# Nanobody substitutions against an Lrp/AsnC family regulator

Target, from a Methanomassiliicoccales Lrp/AsnC family transcriptional regulator: MNSAIVAMTNDIGAEGRVMETLCHMPSVKECYIVYGVYDILVKVDAPSEDEMSAAISAIRELPGVRSTLTLVVCKEHKK

Starting nanobody: DVQLQESGGGSVQAGGSLTLSCTASGLTSSRNWMGWYRQAPGKERELIATITSRSIPLYKDSVQGRFIITRDNTGDNTKSTVTLQMNRLKPEDTAVYYCNTLDLTTGESTWGQGTRVTVSS

Folding the sequences together gives this model.
């Protein structure tokens, strides 16, 4: 299983709609509206690099997404 | 108004295959996603596959490698047909399957009536 955190900047006021649309992506596991340089952070899980690339491409298709930064997860610890 | 017509459900033995079809008409934008959800008795409806307006398929892990979603759009962008090929079916795939459209511009969803799939062991 491959995991990434995708950070994005959104058009002004678009965060709610973008978050709602992300719920229509099976690969999206967690989604957060945040304060800071980025507006939304998304946890994406995919079984292969090809499926990960597809998910990232779908995110970039969404209206209201201006830019994305993909952070590949190398190690994860959850309590 | 967007209208969805689903077909292809039915009963099959475990290991078998079924193909579901969904035609959306009355689409007002080329920017829409289509997808399939399913709901087993006593469970919440779950998203199992989405296909983007550019035909990029996305799958839930439990169906990845067994299910194939594809889409065909008309040239005037008012009609789209989505197909879900379901292979190597298991009893846990038994559910009512719902087609969904999502308009990316408005955020509005339209749902099909549902088609039952039963997989016998």
């Amino acid at each position: 299983m491959n995991s990434a955190i995708v950070a994005m900047t959104n058009d002004i006021g678009a965060e709610g709609r973008v978050m709602e649309t992300l719920c229509h992506m099976p690969s999206v596991k967690e989604c957060y509206i945040v304060y800071g340089v980025y507006d939304i952070l998304v946890k994406v899980d995919a079984p292969s690099e090809d499926e990960m690339s597809a998910a990232i491409s779908a995110i970039r298709e969404l209206p209201g997404v201006r830019s994305t930064l993909t952070l590949v997860v190398c190690k994860e610890h959850k309590k | 108004d967007v209208q969805l017509q689903e077909s292809g459900g039915g009963s099959v033995q475990a290991g078998g295959s079924l193909t579901l079809s969904c035609t959306a008409s009355g689409l007002t934008s080329s920017r829409n996603w289509m997808g399939w959800y399913r709901q087993a008795p006593g469970k919440e409806r779950e998203l199992i596959a989405t296909i983007t307006s550019r035909s990029i398929p996305l799958y839930k892990d439990s169906v990845q490698g067994r299910f194939i979603i594809t889409r065909d759009n008309t040239g005037d962008n008012t009609k789209s047909t989505v197909t879900l090929q379901m292979n190597r079916l298991k009893p846990e795939d038994t559910a009512v399957y719902y087609c969904n459209t999502l308009d990316l511009t408005t955020g509005e969803s339209t749902w099909g009536q549902g088609t039952r799939v039963t997989v016998s062991s």

The site is largely helical, taking in target R17, E20, T21 and H24 on one stretch and E51, A54, A55, S57, A58 and E61 on another. Adjoining target loops supply nonpolar M25, P26, L62 and P63.

Numbering is sequential along each chain, and residues belong to the binder unless labelled as the target's. All structures and binding effects here, however plausible, are computed rather than measured.

## CDR3 and CDR2 loops

Round 1 makes G107S in CDR3 of the starting nanobody, which has no reliable placement on the target from which to read contacts. With G107S in place, predicted binding is stronger, and this becomes the working design. S107 rests against target R17. Serine is less flexible than glycine, so it may also steady the loop.

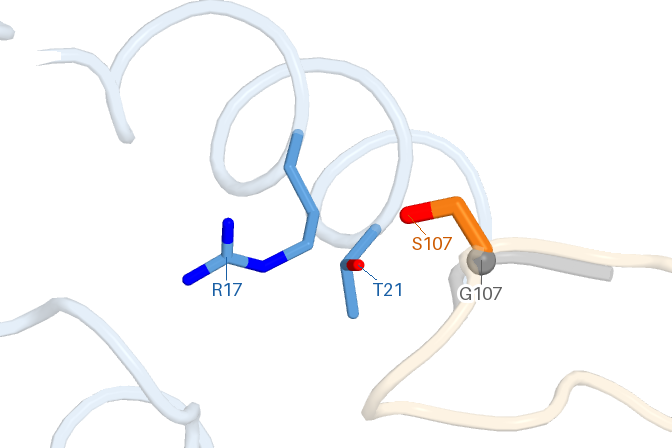
G107S beside target R17 and T21, with the old residue gray, the new one orange and target residues blue. The close-ups each come from a single predicted structure, whose polar contacts are dashed; the discussion ignores those that don't recur across predictions.

Round 2 combines S55G in CDR2 with L102R, T105R and S107G in CDR3. S55 has no steady contact, L102 lies against target T21 and H24, and target R17 meets S107 and, faintly, T105. The variant's predicted affinity falls sharply, and no clear binding mode remains. Two arginines near target R17 could be repelled, though losing the leucine or S107 could also be responsible.

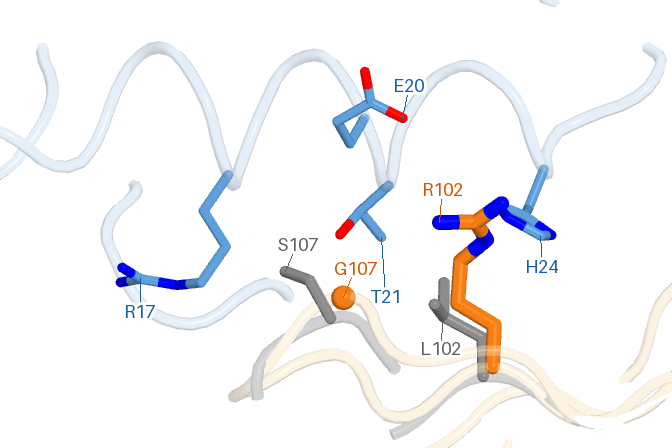
L102R and S107G overlaid on the earlier pose, with target R17, E20, T21 and H24.

Round 3 makes L104I in CDR3, where leucine touches target P63. Carrying L104I, the modelled complex appears more stable, and the substitution is kept. I104 reaches target T21 and L62 as well as P63, suggesting that its branching fits this patch better. S107 gains a hydrogen bond to the target R17 backbone and contact with target E20. Meanwhile, T52 and S53 lose hydrogen bonds to target E61, and T52 loosens from target A58.

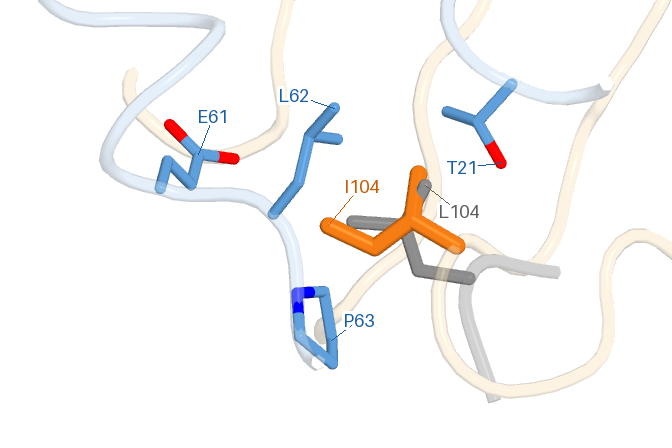
L104I with target T21, E61, L62 and P63.

## Around binder positions 58 and 104

Round 4 pairs T52R and L58M in CDR2. T52 only grazes target A58, while L58 nestles among target M25, P26, A54 and A55. With both in place, predicted binding is far weaker than for the working design. The nanobody cannot be placed reliably, perhaps because arginine is too bulky or flexible methionine fits less snugly than leucine.

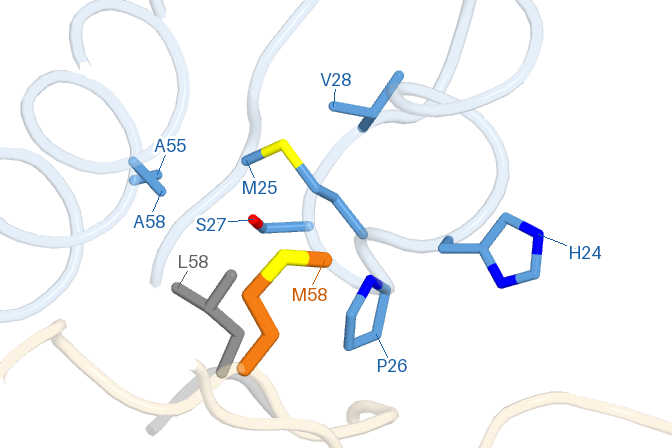
L58M overlaid on the earlier pose, with target residues including M25, P26, A55 and A58.

Round 5 tries L58W at that same nonpolar patch, together with S107G. S107 touches target E20 and hydrogen-bonds to target T21 and the R17 backbone. The variant's computed affinity drops steeply, leaving no dependable pose. Tryptophan may overfill the patch, and glycine gives up the serine hydroxyl, but the two effects cannot be separated.

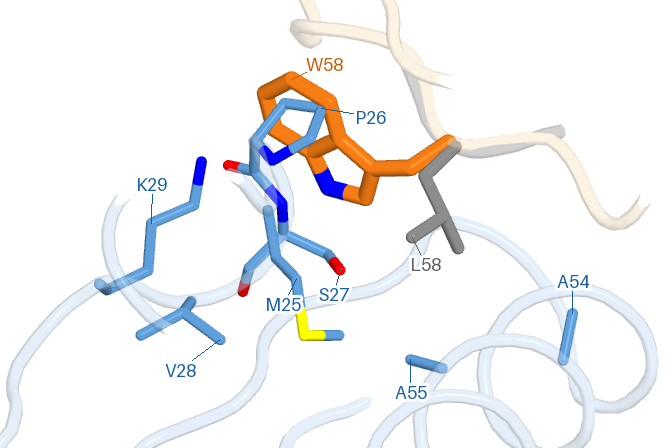
L58W overlaid on the earlier pose, with target residues including M25, P26, A54 and A55.

Round 6 makes I104Y and T106S in CDR3. I104 sits against target T21, L62 and P63, and T106 brushes target R17. Carrying the pair, the modelled complex appears far less stable, and its geometry is uncertain. A tyrosine ring crowding the isoleucine's space is a plausible cause, although T106S may contribute.

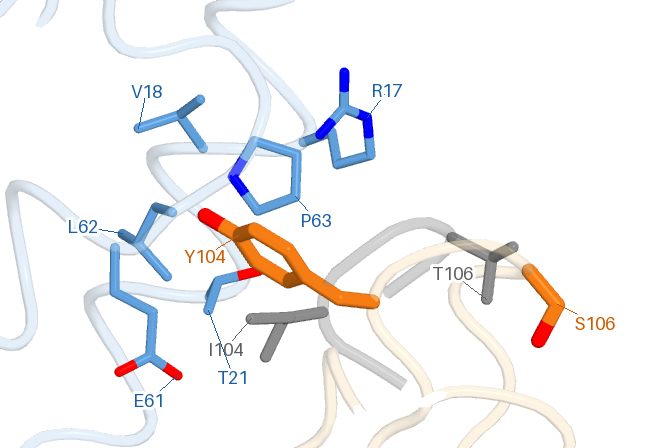
I104Y and T106S overlaid on the earlier pose, with target R17, T21, L62 and P63.

Round 7 tests L58H alone, replacing the leucine that contacts target M25, P26, A54 and A55. With L58H in place, binding is predicted to be much weaker, and no convincing pose emerges. This loss belongs to position 58. A flat, polar imidazole probably makes a poor partner for methionine, proline and alanine side chains.

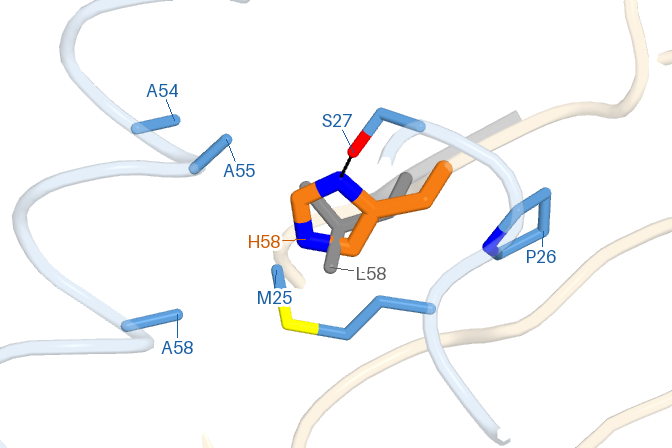
L58H with target M25, P26, S27, A54, A55 and A58.

## The flanks of CDR2 and neighbouring loops

Round 8 combines T50H and Y59M in CDR2. T50 hydrogen-bonds to the backbone of target H24, while Y59 only skims target P26. The variant's predicted affinity decreases greatly, with no well-defined pose. Histidine may be unable to reproduce threonine's short-range bond, though its effect is not isolated.

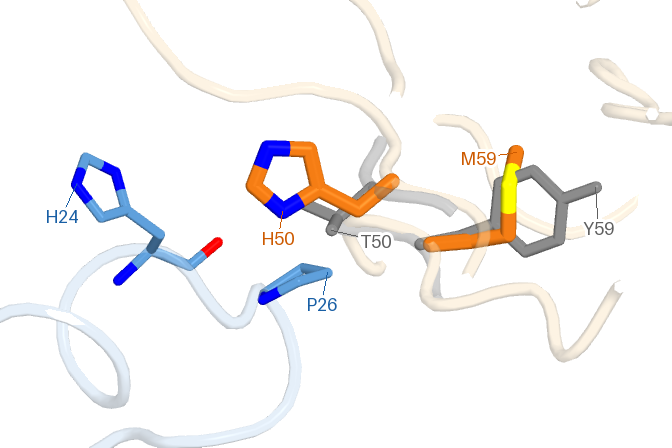
T50H and Y59M with target H24 and P26.

Round 9 makes T52H, R54K and S107Y. T52 lightly touches target A58, R54 leans on target E61, and S107 engages target R17, E20 and T21. Carrying all three, the complex appears much less stable in the model and lacks a clear arrangement. Tyrosine may not fit where the small serine hydrogen-bonds, and either CDR2 change could add to the loss.

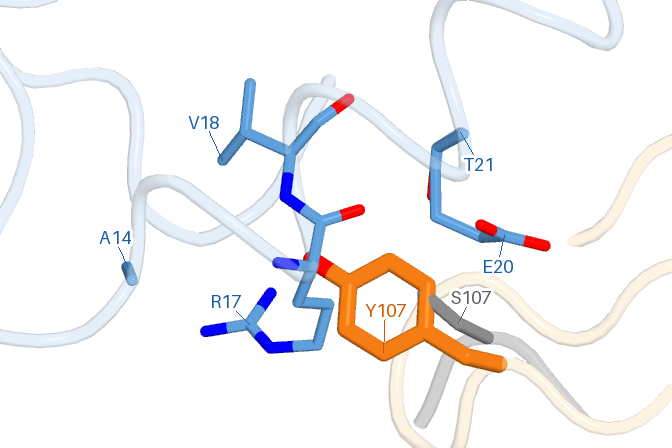
S107Y overlaid on the earlier pose, with target A14, R17, V18, E20 and T21.

Round 10 brings together Y59H, L102F and T105F. Y59 grazes target P26, L102 contacts target T21 and H24, and T105 now rests on target P63. With these in place, predicted binding is stronger, and all three enter the working design.

F102 covers target E20 as well as T21 and H24, F105 lies on target P63, and the H59 backbone hydrogen-bonds to target E51. I56 gains contact with target S57. R31 leaves target P63, and the hydrogen bonds from Q64 to target E51 and from S107 to target R17 disappear. Aromatic rings often pack well against histidine and proline, which may outweigh those losses, but no single substitution can be credited.

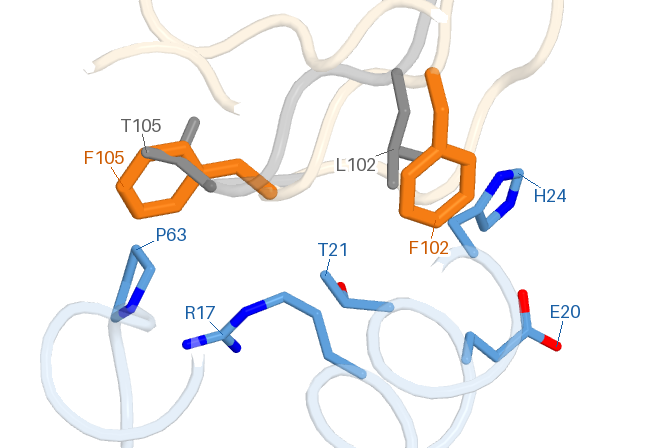
L102F and T105F with target R17, E20, T21, H24 and P63.

Round 11 makes R31F, T50I, I56Q and I104R. R31 in CDR1 has no lasting contact, and T50 touches and hydrogen-bonds to target H24. I56 lies along target A54, S57 and A58, and I104 meets target T21 and P63. The variant's expected affinity falls sharply, and its placement becomes unreliable. Possible causes are the missing T50 hydroxyl and the polar side chains replacing two packed isoleucines.

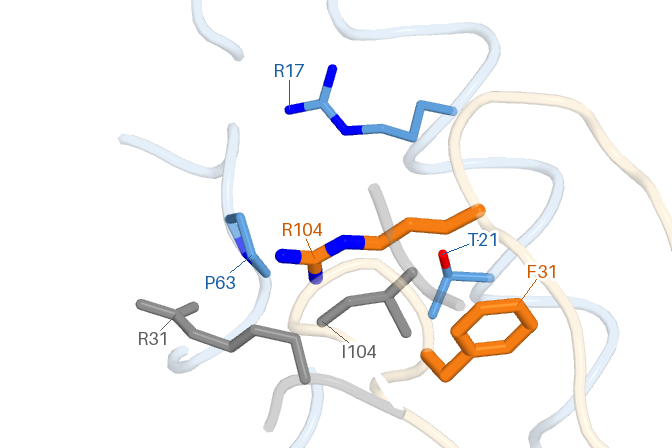
I104R and R31F overlaid on the earlier pose, with target R17, T21 and P63.

Round 12 pairs P57A in CDR2 with F105I. P57 brushes target E51 and A54, and F105 sits on target P63. Carrying both, the modelled complex appears more stable, so both are kept. A57 and I105 touch the same residues as their predecessors, and the contacts do not explain the gain.

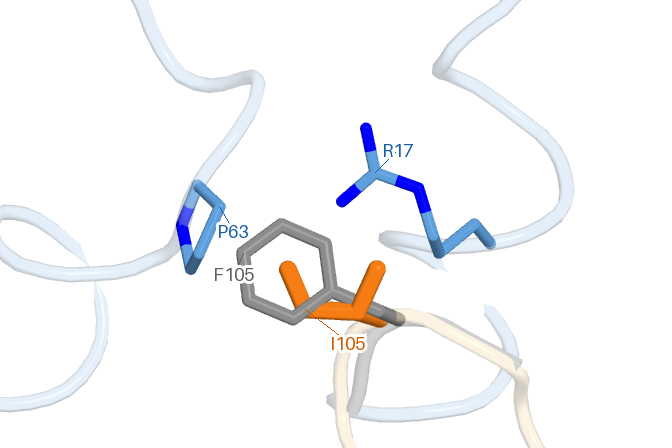
F105I with target R17 and P63.

Round 13 tests T50Q alone, changing the threonine that lies against target H24 and bonds to its backbone. With T50Q in place, predicted binding is far weaker, with no trustworthy pose. Glutamine can also form hydrogen bonds, so polarity alone seems insufficient. A need for a short side chain bearing a hydroxyl would fit the histidine and isoleucine variants too.

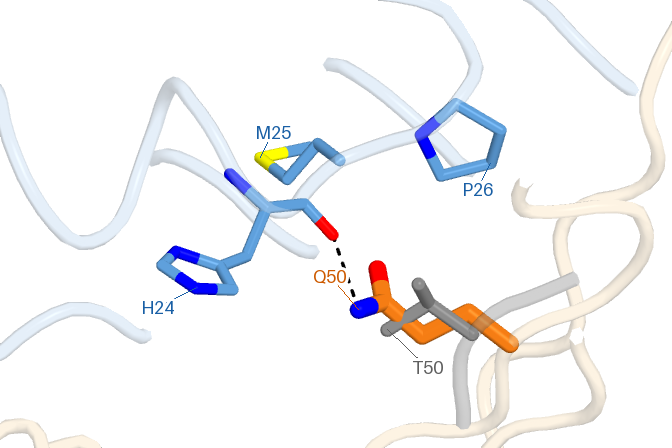
T50Q with target H24, M25 and P26.

## CDR1 and the loops facing target E61 and P63

Round 14 makes N32T in CDR1, where asparagine has no consistent target contact. The variant's predicted affinity is about the same, and the working design stays as it is. T32 also finds no steady partner, which probably accounts for the neutral result.

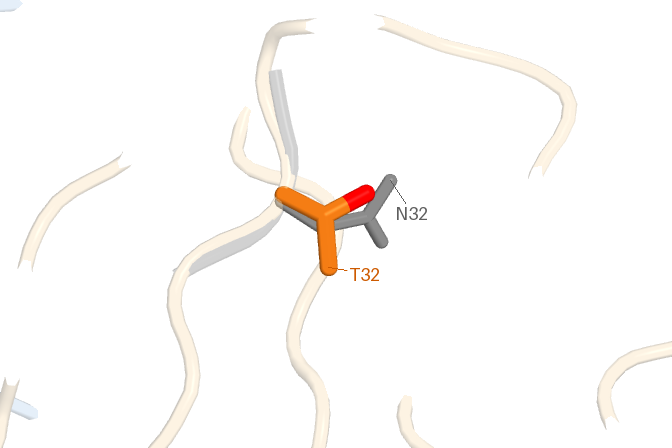
N32T, with no target residue close enough to be drawn.

Round 15 combines N32T, R54N, S55G and I105F. N32 and S55 lack steady contacts, R54 now only grazes target E61, and I105 rests on target P63. Carrying these four, the modelled complex appears more stable, and all are adopted.

N54 hydrogen-bonds to target E61 and F105 stays on target P63, while T32 and G55 form no steady contacts. S107 loses a hydrogen bond to target E20. The new asparagine bond is a plausible source of the gain, though the other substitutions may share in it.

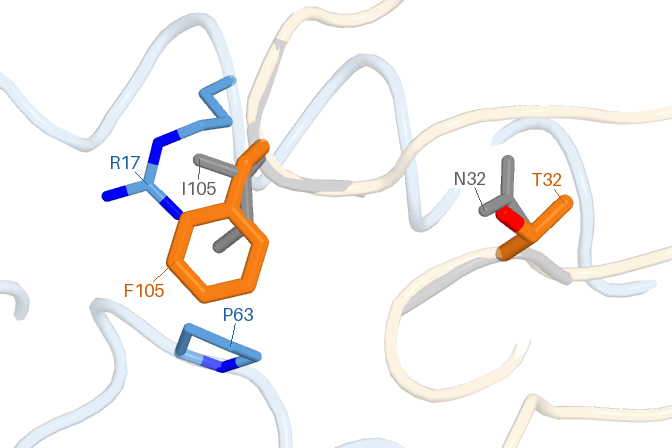
I105F and N32T with target R17 and P63.

Round 16 pairs I104Y and S109Y in CDR3. I104 contacts target T21 and P63, and S109 just reaches target H24. With both tyrosines in place, computed binding is much weaker, and the pose is unresolved. Both variants containing Y104 fare badly, which suggests limited room there, although neither tests it alone.

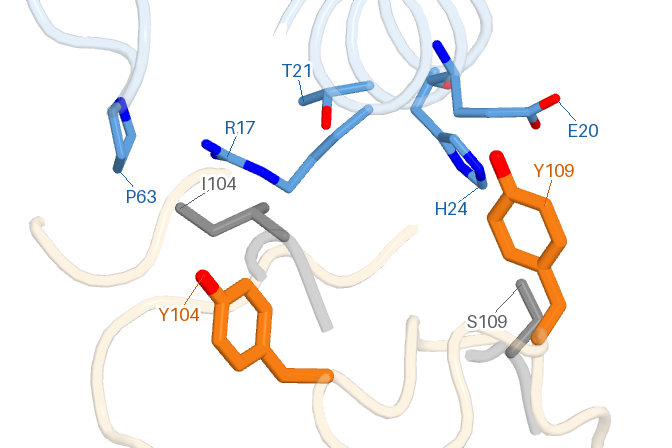
I104Y and S109Y overlaid on the earlier pose, with target R17, E20, T21, H24 and P63.

Round 17 restores three starting residues through N54R, I104L and F105T. N54 bonds to target E61, I104 touches target T21 and P63, and F105 also meets target P63. The variant's predicted affinity decreases greatly.

R54 touches target E61 without the hydrogen bond, L104 keeps the same partners, and T105 leaves target P63 for a glancing contact with target R17. R31 gains contact with target P63, and W33 with target A58. These additions apparently cannot make up for the lost bond and ring packing, and leucine's shape may also matter.

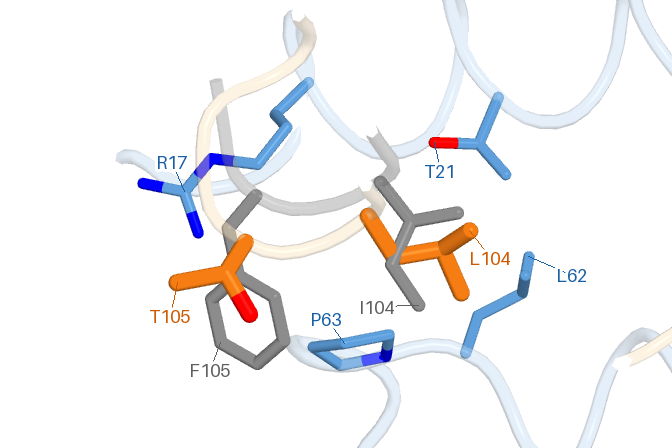
I104L and F105T with target R17, T21, L62 and P63.

## The whole interface

The best design comes from round 15 and carries N32T, R54N, S55G, P57A, Y59H, L102F, L104I, T105F and G107S. It is predicted to bind far better than the start, with a confidently modelled interface.

Final nanobody: DVQLQESGGGSVQAGGSLTLSCTASGLTSSRTWMGWYRQAPGKERELIATITSNGIALHKDSVQGRFIITRDNTGDNTKSTVTLQMNRLKPEDTAVYYCNTFDIFTSESTWGQGTRVTVSS

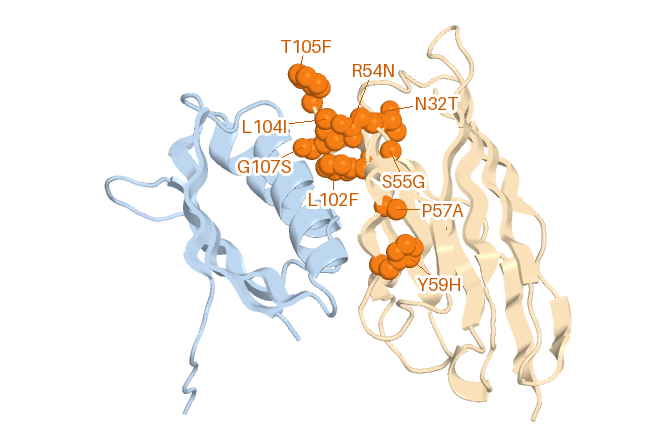
The final complex, with the target pale blue, the binder pale orange and side chains that differ from the start as orange spheres.

The predictions favor a closely fitted nonpolar surface. In CDR2, that means leucine at 58 against target M25, P26, A54 and A55, with isoleucine at 56 along the helix beside it. In CDR3, they favor isoleucine at 104 against target T21 and P63, phenylalanine at 102 over target E20, T21 and H24, and phenylalanine or isoleucine at 105 on target P63. Support for 56, 102 and 105 comes only from combined substitutions. W33 and framework L47, never varied, extend this surface around target M25.

The favored polar contacts include T50 to the target H24 backbone and N54 to target E61, alongside hydrogen bonds from Y37 to target H24 and from the H59 backbone to target E51. Serine is preferred to glycine at 107, although it is not among the main final contacts. Framework D61 and Q64 touch target P47, while K60 lies near the like-charged target K29, an untested possible liability.

The predictions argue most directly against histidine at 58 and glutamine at 50. With less certainty, they also discourage other replacements for T50, methionine or tryptophan at 58, tyrosine at 104 or 107, and arginine at the CDR3 positions that pack against the target.